The site considered here, on a thioesterase/thiol ester dehydrase-isomerase from Pleosporales, posed a mixed chemical problem. Its helices, strands and loops placed nonpolar side chains, which favor burial, beside hydroxyls, carboxylates and backbone groups, which need hydrogen-bond partners once water is displaced. All structures and binding effects described here were computed estimates and would require experimental confirmation.

Target sequence: MIPKILSLESVTFEPIKQNPHNARTVFSFEVTQELCNMTGNLHGGAVALIFDMTTSTALMAASSEGFWDTGHVSRTLNCTYLRPAPVGTKVFVENYVVHMGKRLAQTTGVMRLGSPEGKVCYTCEHGKAAVGSASL

Starting nanobody (VHH) sequence: QVQLQESGGGLVQAGGSLRLSCAASGTTFSTKYDGWYRQAPGKQREWVAGIFNGRLTLYADFVKGRFTISRDNAKNTVFLQMNSLKPEDTAVYYCNRVGRGGSIDGSPWGKGTQVTVSS

Residues were numbered sequentially along each chain, not by an antibody scheme. Each step made one substitution in the best design so far and was compared with that design.

## Step 1: G101F

G101F, in CDR3, was predicted to stabilize the complex and was carried forward. Gly101 had formed a backbone hydrogen bond with target Phe13, whereas the new ring only grazed target Phe13 and Pro15. Binder Asn53 gained a hydrogen bond to the target's Met60 backbone, but binder Arg100 lost its packing and binder Asp61 its bond to target Lys4. These mixed changes did not readily explain the gain.

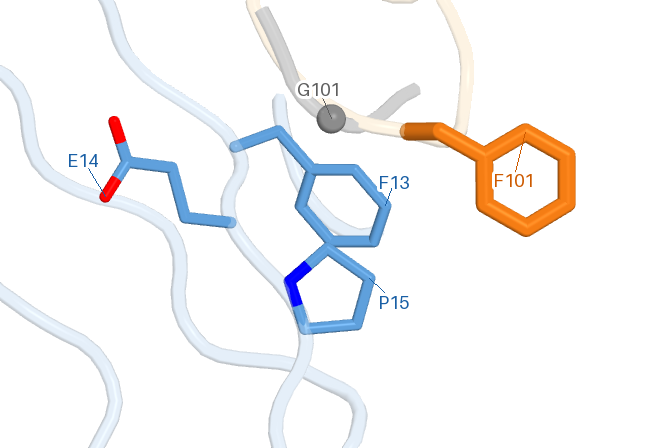
G101F near target Phe13, Glu14 and Pro15, with the old side chain gray, the new one orange and target residues blue. Each close-up shows one of several predicted models, with close polar atoms joined by dashes; the text counts only contacts that most of the models share.

## Step 2: L58R

With L58R, in CDR2, the modelled interface deteriorated sharply. Leu58 had no steady contact at this stage, yet the variant could not be placed confidently on the target. Since the leucine had lain against target Phe27 in the starting design, a long, charged side chain may have suited these surroundings poorly.

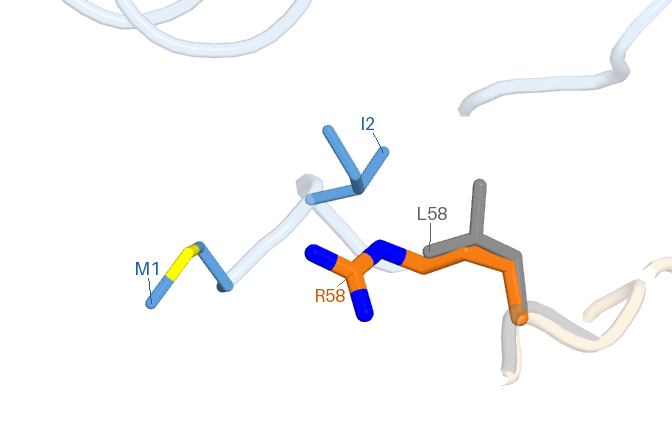
L58R overlaid on the earlier pose, with target Met1 and Ile2.

## Step 3: F52Q

F52Q, also in CDR2, was predicted to destabilize the complex greatly. Phe52 had packed against target Leu8, Val11, Thr25, Thr57, Met60 and Ala61, bridging strand and helix. Glutamine gave no reliable binding orientation, probably because a flexible amide could not replace the ring on this largely nonpolar surface.

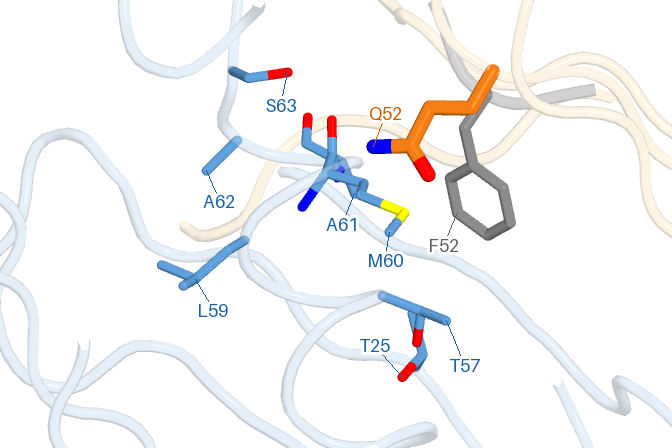
F52Q overlaid on the earlier pose, near target Thr25, Thr57, Met60 and Ala61.

## Step 4: S103D

The modelled interface became far worse with S103D, in CDR3. Ser103 had held no persistent contact, and the aspartate variant had no well-defined placement, so the contacts left the loss unexplained. A carboxylate might have been unwelcome near the target's acidic Glu9 and Glu14.

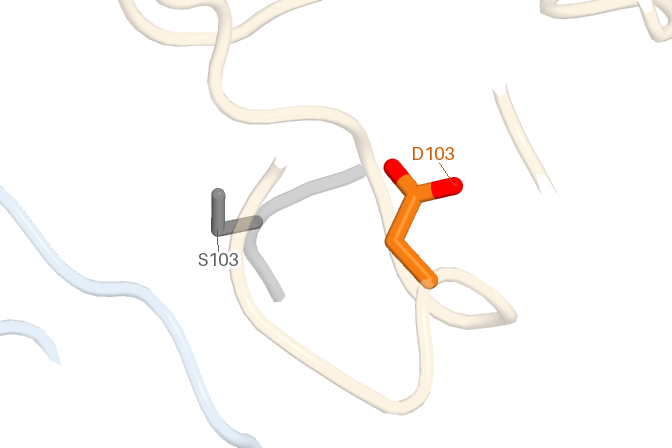
S103D overlaid on the earlier pose, with no target residue close enough to be drawn.

## Step 5: K32N

In CDR1, K32N brought a large predicted destabilization. Lys32 had packed against target Phe13 and Ala61 and hydrogen-bonded to the Ser63 backbone. Asparagine kept the latter two contacts and added a bond to the Ala61 backbone, but no longer reached Phe13. The binder shifted, its Asn53 losing two hydrogen bonds and its Arg55 the packing against target Asp69. Lysine's long aliphatic stem thus seemed more useful than an extra polar contact.

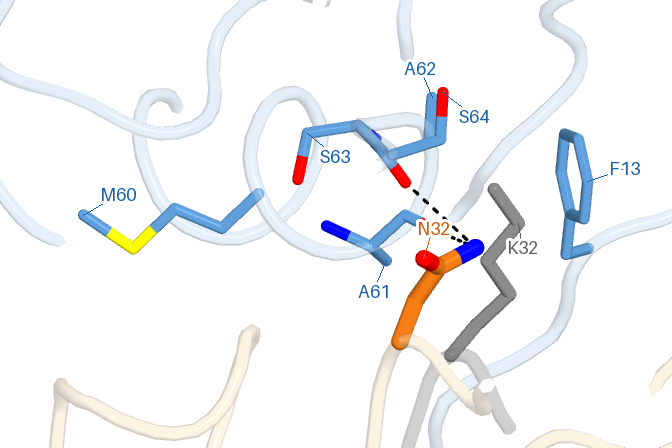
K32N near target Phe13, Ala61 and Ser63.

## Step 6: L56F

The modelled interface improved with L56F, in CDR2, and the substitution was retained. Leu56 had touched only target Met60, while phenylalanine covered both Met60 and the loop residue Asp69. Binder Val98 also gained packing against target Val11. The broader ring plausibly buried more surface while preserving a nonpolar partner for the methionine.

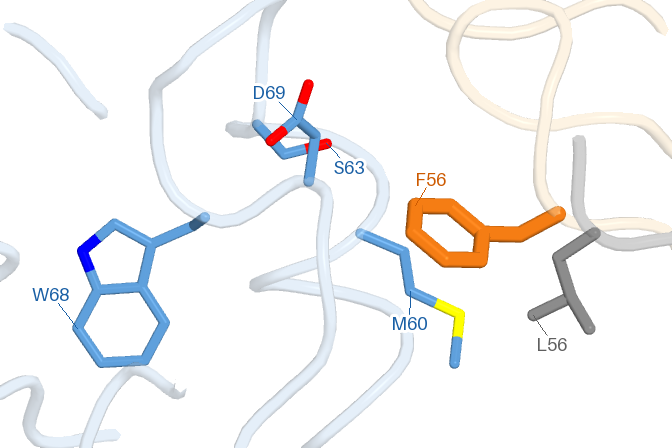
L56F near target Met60, Trp68 and Asp69.

## Step 7: G102I

G102I, in CDR3, was predicted to be strongly destabilizing. Gly102 had only brushed target Phe13. Isoleucine packed against target Thr12, but the binder moved and its Val98 lost contact with target Val11 and Thr12. A bulky, β-branched residue may have denied the loop the close approach or backbone shape that glycine allowed.

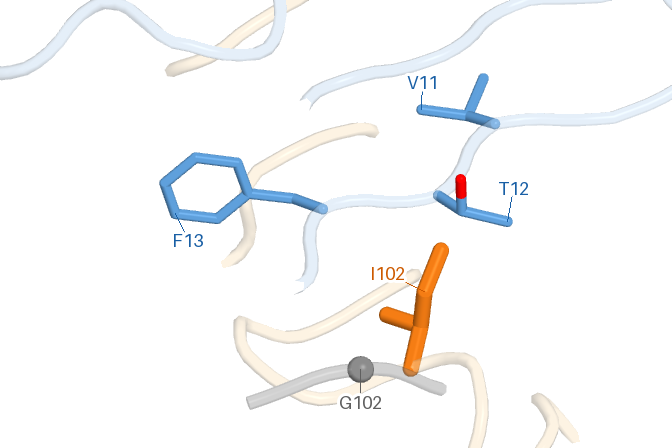
G102I beside target Val11, Thr12 and Phe13.

## Step 8: F52I

F52I caused the modelled interface to deteriorate markedly. Isoleucine kept the ring's contacts with target Met60 and Ala61 and added Thr57, all helical, but lost Leu8 and Val11 on the strand. Binder Val98 also came away from target Val11 and Thr12, although binder Phe101 gained packing against target Pro15. Nonpolar character was apparently insufficient without the span to reach both sides.

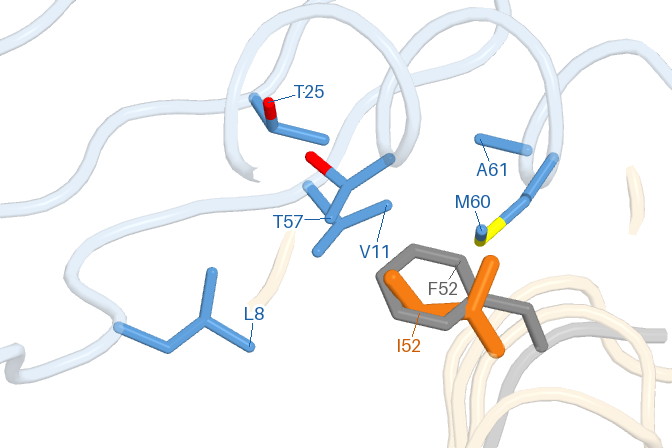
F52I among target Leu8, Val11, Thr57, Met60 and Ala61.

## Step 9: V98T

V98T, in CDR3, was predicted to destabilize the complex severely. Val98 had rested against target Val11, Thr12 and Phe13, whereas the variant's position on the target was uncertain. Because threonine has nearly the shape of valine, the likely cost was a hydroxyl replacing a methyl group in a nonpolar contact.

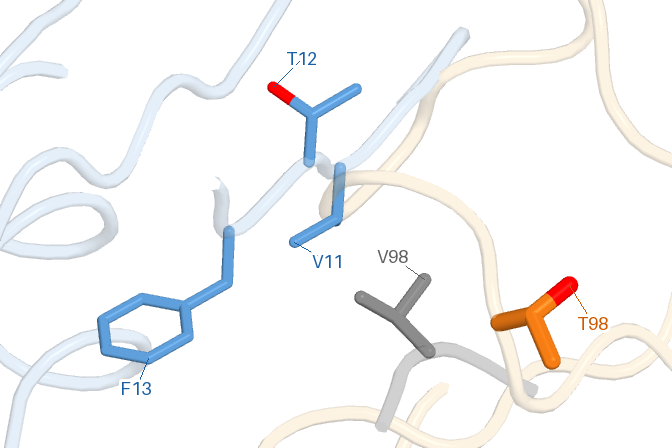
V98T overlaid on the earlier pose, beside target Val11, Thr12 and Phe13.

## Step 10: F52V

A steep deterioration of the modelled interface followed F52V. Phenylalanine had joined target Leu8 and Val11 to Met60 and Ala61, and valine yielded no dependable arrangement of the two proteins. Smaller still than isoleucine, it presumably left much of this space empty.

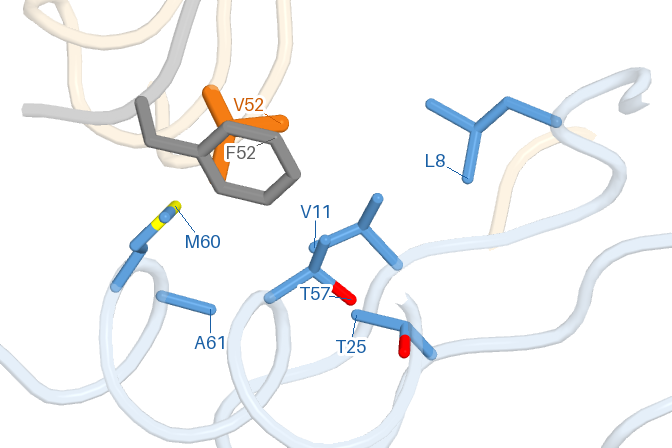
F52V with target Leu8, Val11, Met60 and Ala61.

## Step 11: F52R

F52R was predicted to destabilize the complex substantially. The ring's four nonpolar contacts gave way to an ill-defined binding mode. Arginine offered length, but would probably have buried a charge with no acidic partner among those target residues.

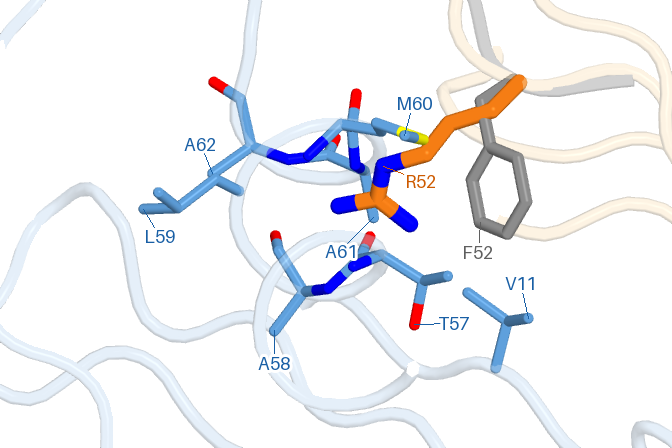
F52R overlaid on the earlier pose, near target Val11, Thr57, Met60 and Ala61.

## Step 12: I104T

I104T, in CDR3, was predicted to stabilize the complex and joined G101F and L56F in the best design so far. Ile104 had by then no steady contact. Threonine made two hydrogen bonds to the backbone of target Val11, one through its main chain and one through its side chain, suggesting that a small hydroxyl-bearing residue suited this strand edge.

Elsewhere, binder Leu58 regained target Phe27, binder Asp61 recovered its backbone bond with target Lys4, and binder Phe101 packed against target Glu14. Binder Phe52 and Val98 lost contact with target Leu8 and Thr12, respectively.

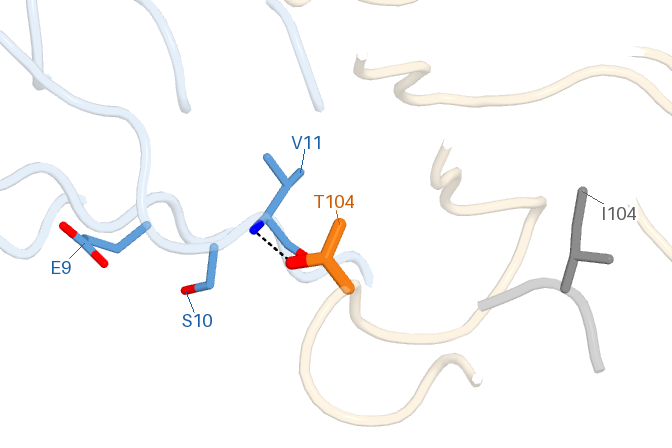
I104T beside target Glu9, Ser10 and Val11, with the old binder overlaid on the new pose.

## Step 13: D105E

D105E, in CDR3, left the modelled interface essentially unchanged in quality and was not adopted. Asp105 had lightly touched target Glu9 and Ser10, and the longer glutamate packed against Ser10. This peripheral position seemed to accommodate either acid.

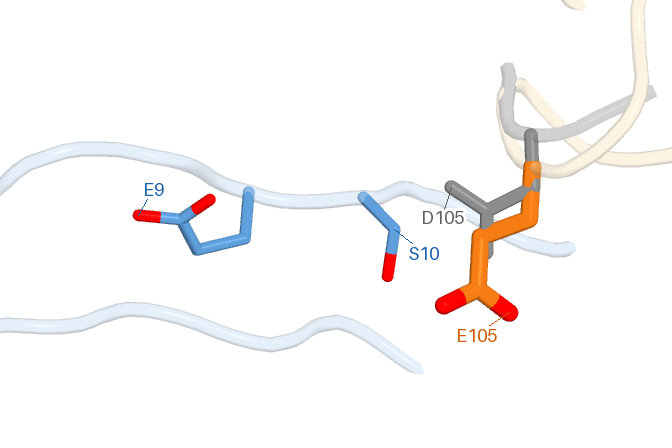
D105E beside target Glu9 and Ser10.

## Step 14: D105M

The modelled interface deteriorated with D105M. Methionine found no lasting contact in place of the aspartate's light ones. Binder Asp61 and Ser103 lost hydrogen bonds to target Lys4 and Val11, respectively, and binder Phe101 left target Glu14. Taken with the tolerance of glutamate, this suggested that a polar or acidic residue indirectly supported the loop's placement.

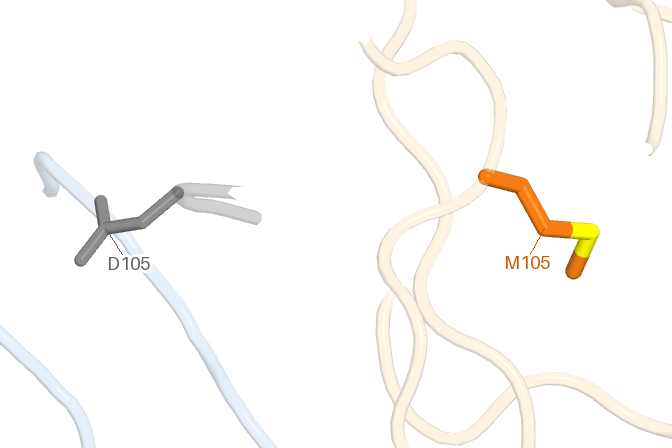
D105M, with the old binder overlaid on the new pose and no target residue close enough to be drawn.

## Step 15: F52L

F52L produced a large predicted destabilization. Phe52 had by this stage packed against target Val11, Thr25, Thr57, Met60 and Ala61. Leucine touched Leu8, Thr57 and Ala61, with the binder in a different orientation. Even a sizeable aliphatic residue appeared unable to reproduce the flat ring's fit.

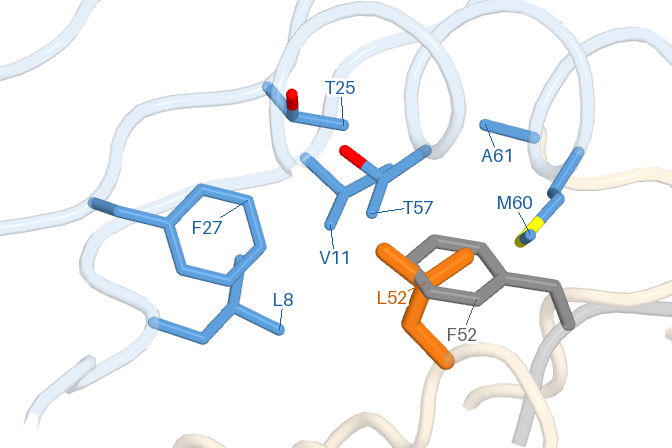
F52L among target Leu8, Val11, Thr25, Thr57, Met60 and Ala61.

## Step 16: F52I

When F52I was made in the design carrying Thr104, the modelled interface again deteriorated greatly. Phenylalanine's five contacts were replaced by no credible binding geometry. The added hydrogen bonding in CDR3 evidently did not compensate for the missing ring.

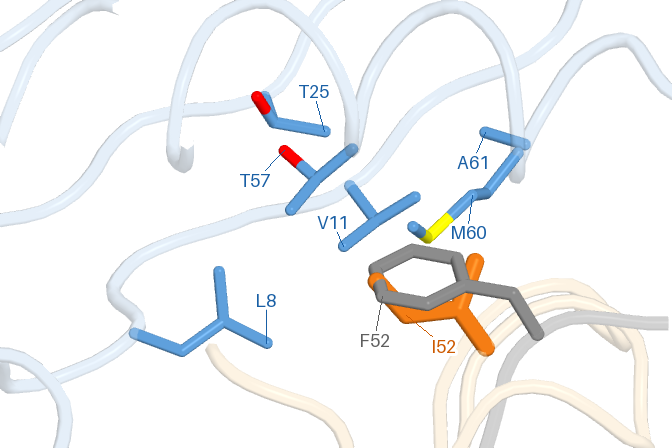
F52I with target Val11, Thr25, Thr57, Met60 and Ala61.

## Step 17: V98L

V98L was predicted to destabilize the complex considerably. Valine had packed against target Val11, but leucine instead met Leu8, Glu9 and Ser10 as the binder shifted. Binder Tyr37 gained a hydrogen bond to the target's Leu8 backbone and binder Arg100 a salt bridge with target Glu14, while contacts to target Thr25, Lys4 and Glu14 were lost from binder Phe52, Asp61 and Phe101. Considered with V98T, this implied that the position needed both compactness and nonpolarity.

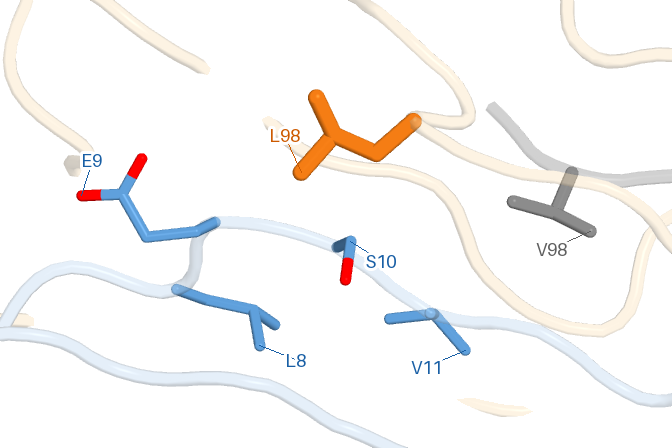
V98L beside target Leu8, Glu9, Ser10 and Val11, with the old binder overlaid on the new pose.

## Step 18: F52N

With F52N, the modelled interface deteriorated drastically. The ring's packing from target Val11 across to Met60 and Ala61 was replaced by no trustworthy docking arrangement. Asparagine probably combined two handicaps, short reach and polarity.

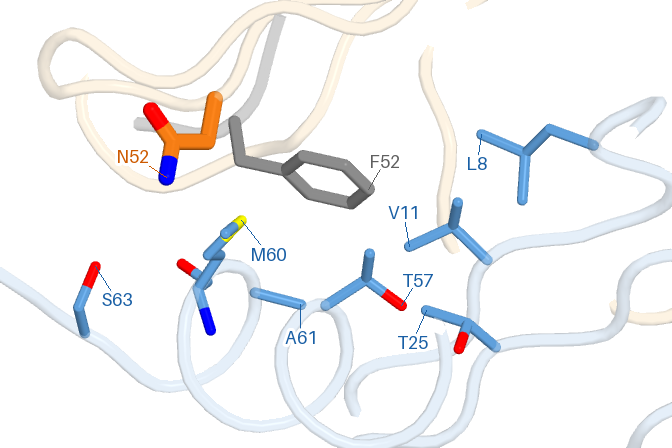
F52N overlaid on the earlier pose, near target Val11, Thr25, Thr57, Met60 and Ala61.

## The resulting design and the site's preferences

The best design overall carried L56F, G101F and I104T. Its interface was modelled with confidence and was predicted to be far better than that of the starting nanobody.

Final sequence: QVQLQESGGGLVQAGGSLRLSCAASGTTFSTKYDGWYRQAPGKQREWVAGIFNGRFTLYADFVKGRFTISRDNAKNTVFLQMNSLKPEDTAVYYCNRVGRFGSTDGSPWGKGTQVTVSS

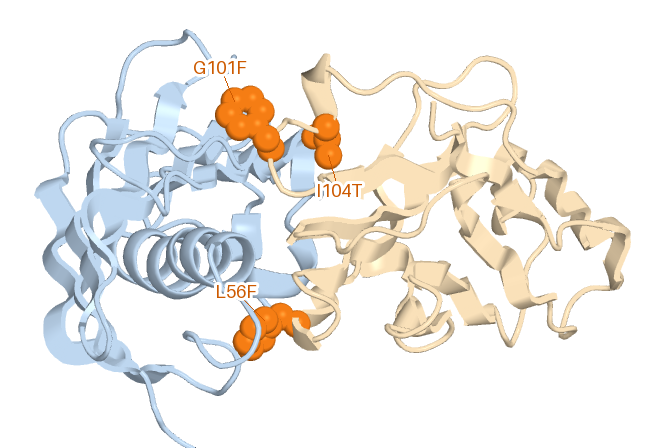
The whole final complex, with the target pale blue, the binder pale orange and the side chains that differ from the start as orange spheres.

The predictions favored a broad nonpolar ring at binder position 52, spanning target Val11, Thr25, Thr57, Met60 and Ala61; every replacement tried was far worse, although none was aromatic. They also favored phenylalanine at 56, against target Met60 and Asp69, and at 101, against target Glu14 and Pro15. Binder Lys32 reached both target Phe13 and the Ser63 backbone, while binder Asn53 and Arg55 supplied hydrogen bonds to the target's backbone around Ser63 and Asp69.

Along the target strand from Val11 to Phe13, the predictions favored a compact valine at binder position 98 and small residues able to hydrogen-bond with the backbone, namely Gly102, Ser103 and Thr104, followed by either acid at 105. They disfavored aliphatic or polar replacements at 52, a short amide at 32, arginine at 58, added size or polarity at 98, bulk at 102, aspartate at 103 and methionine at 105.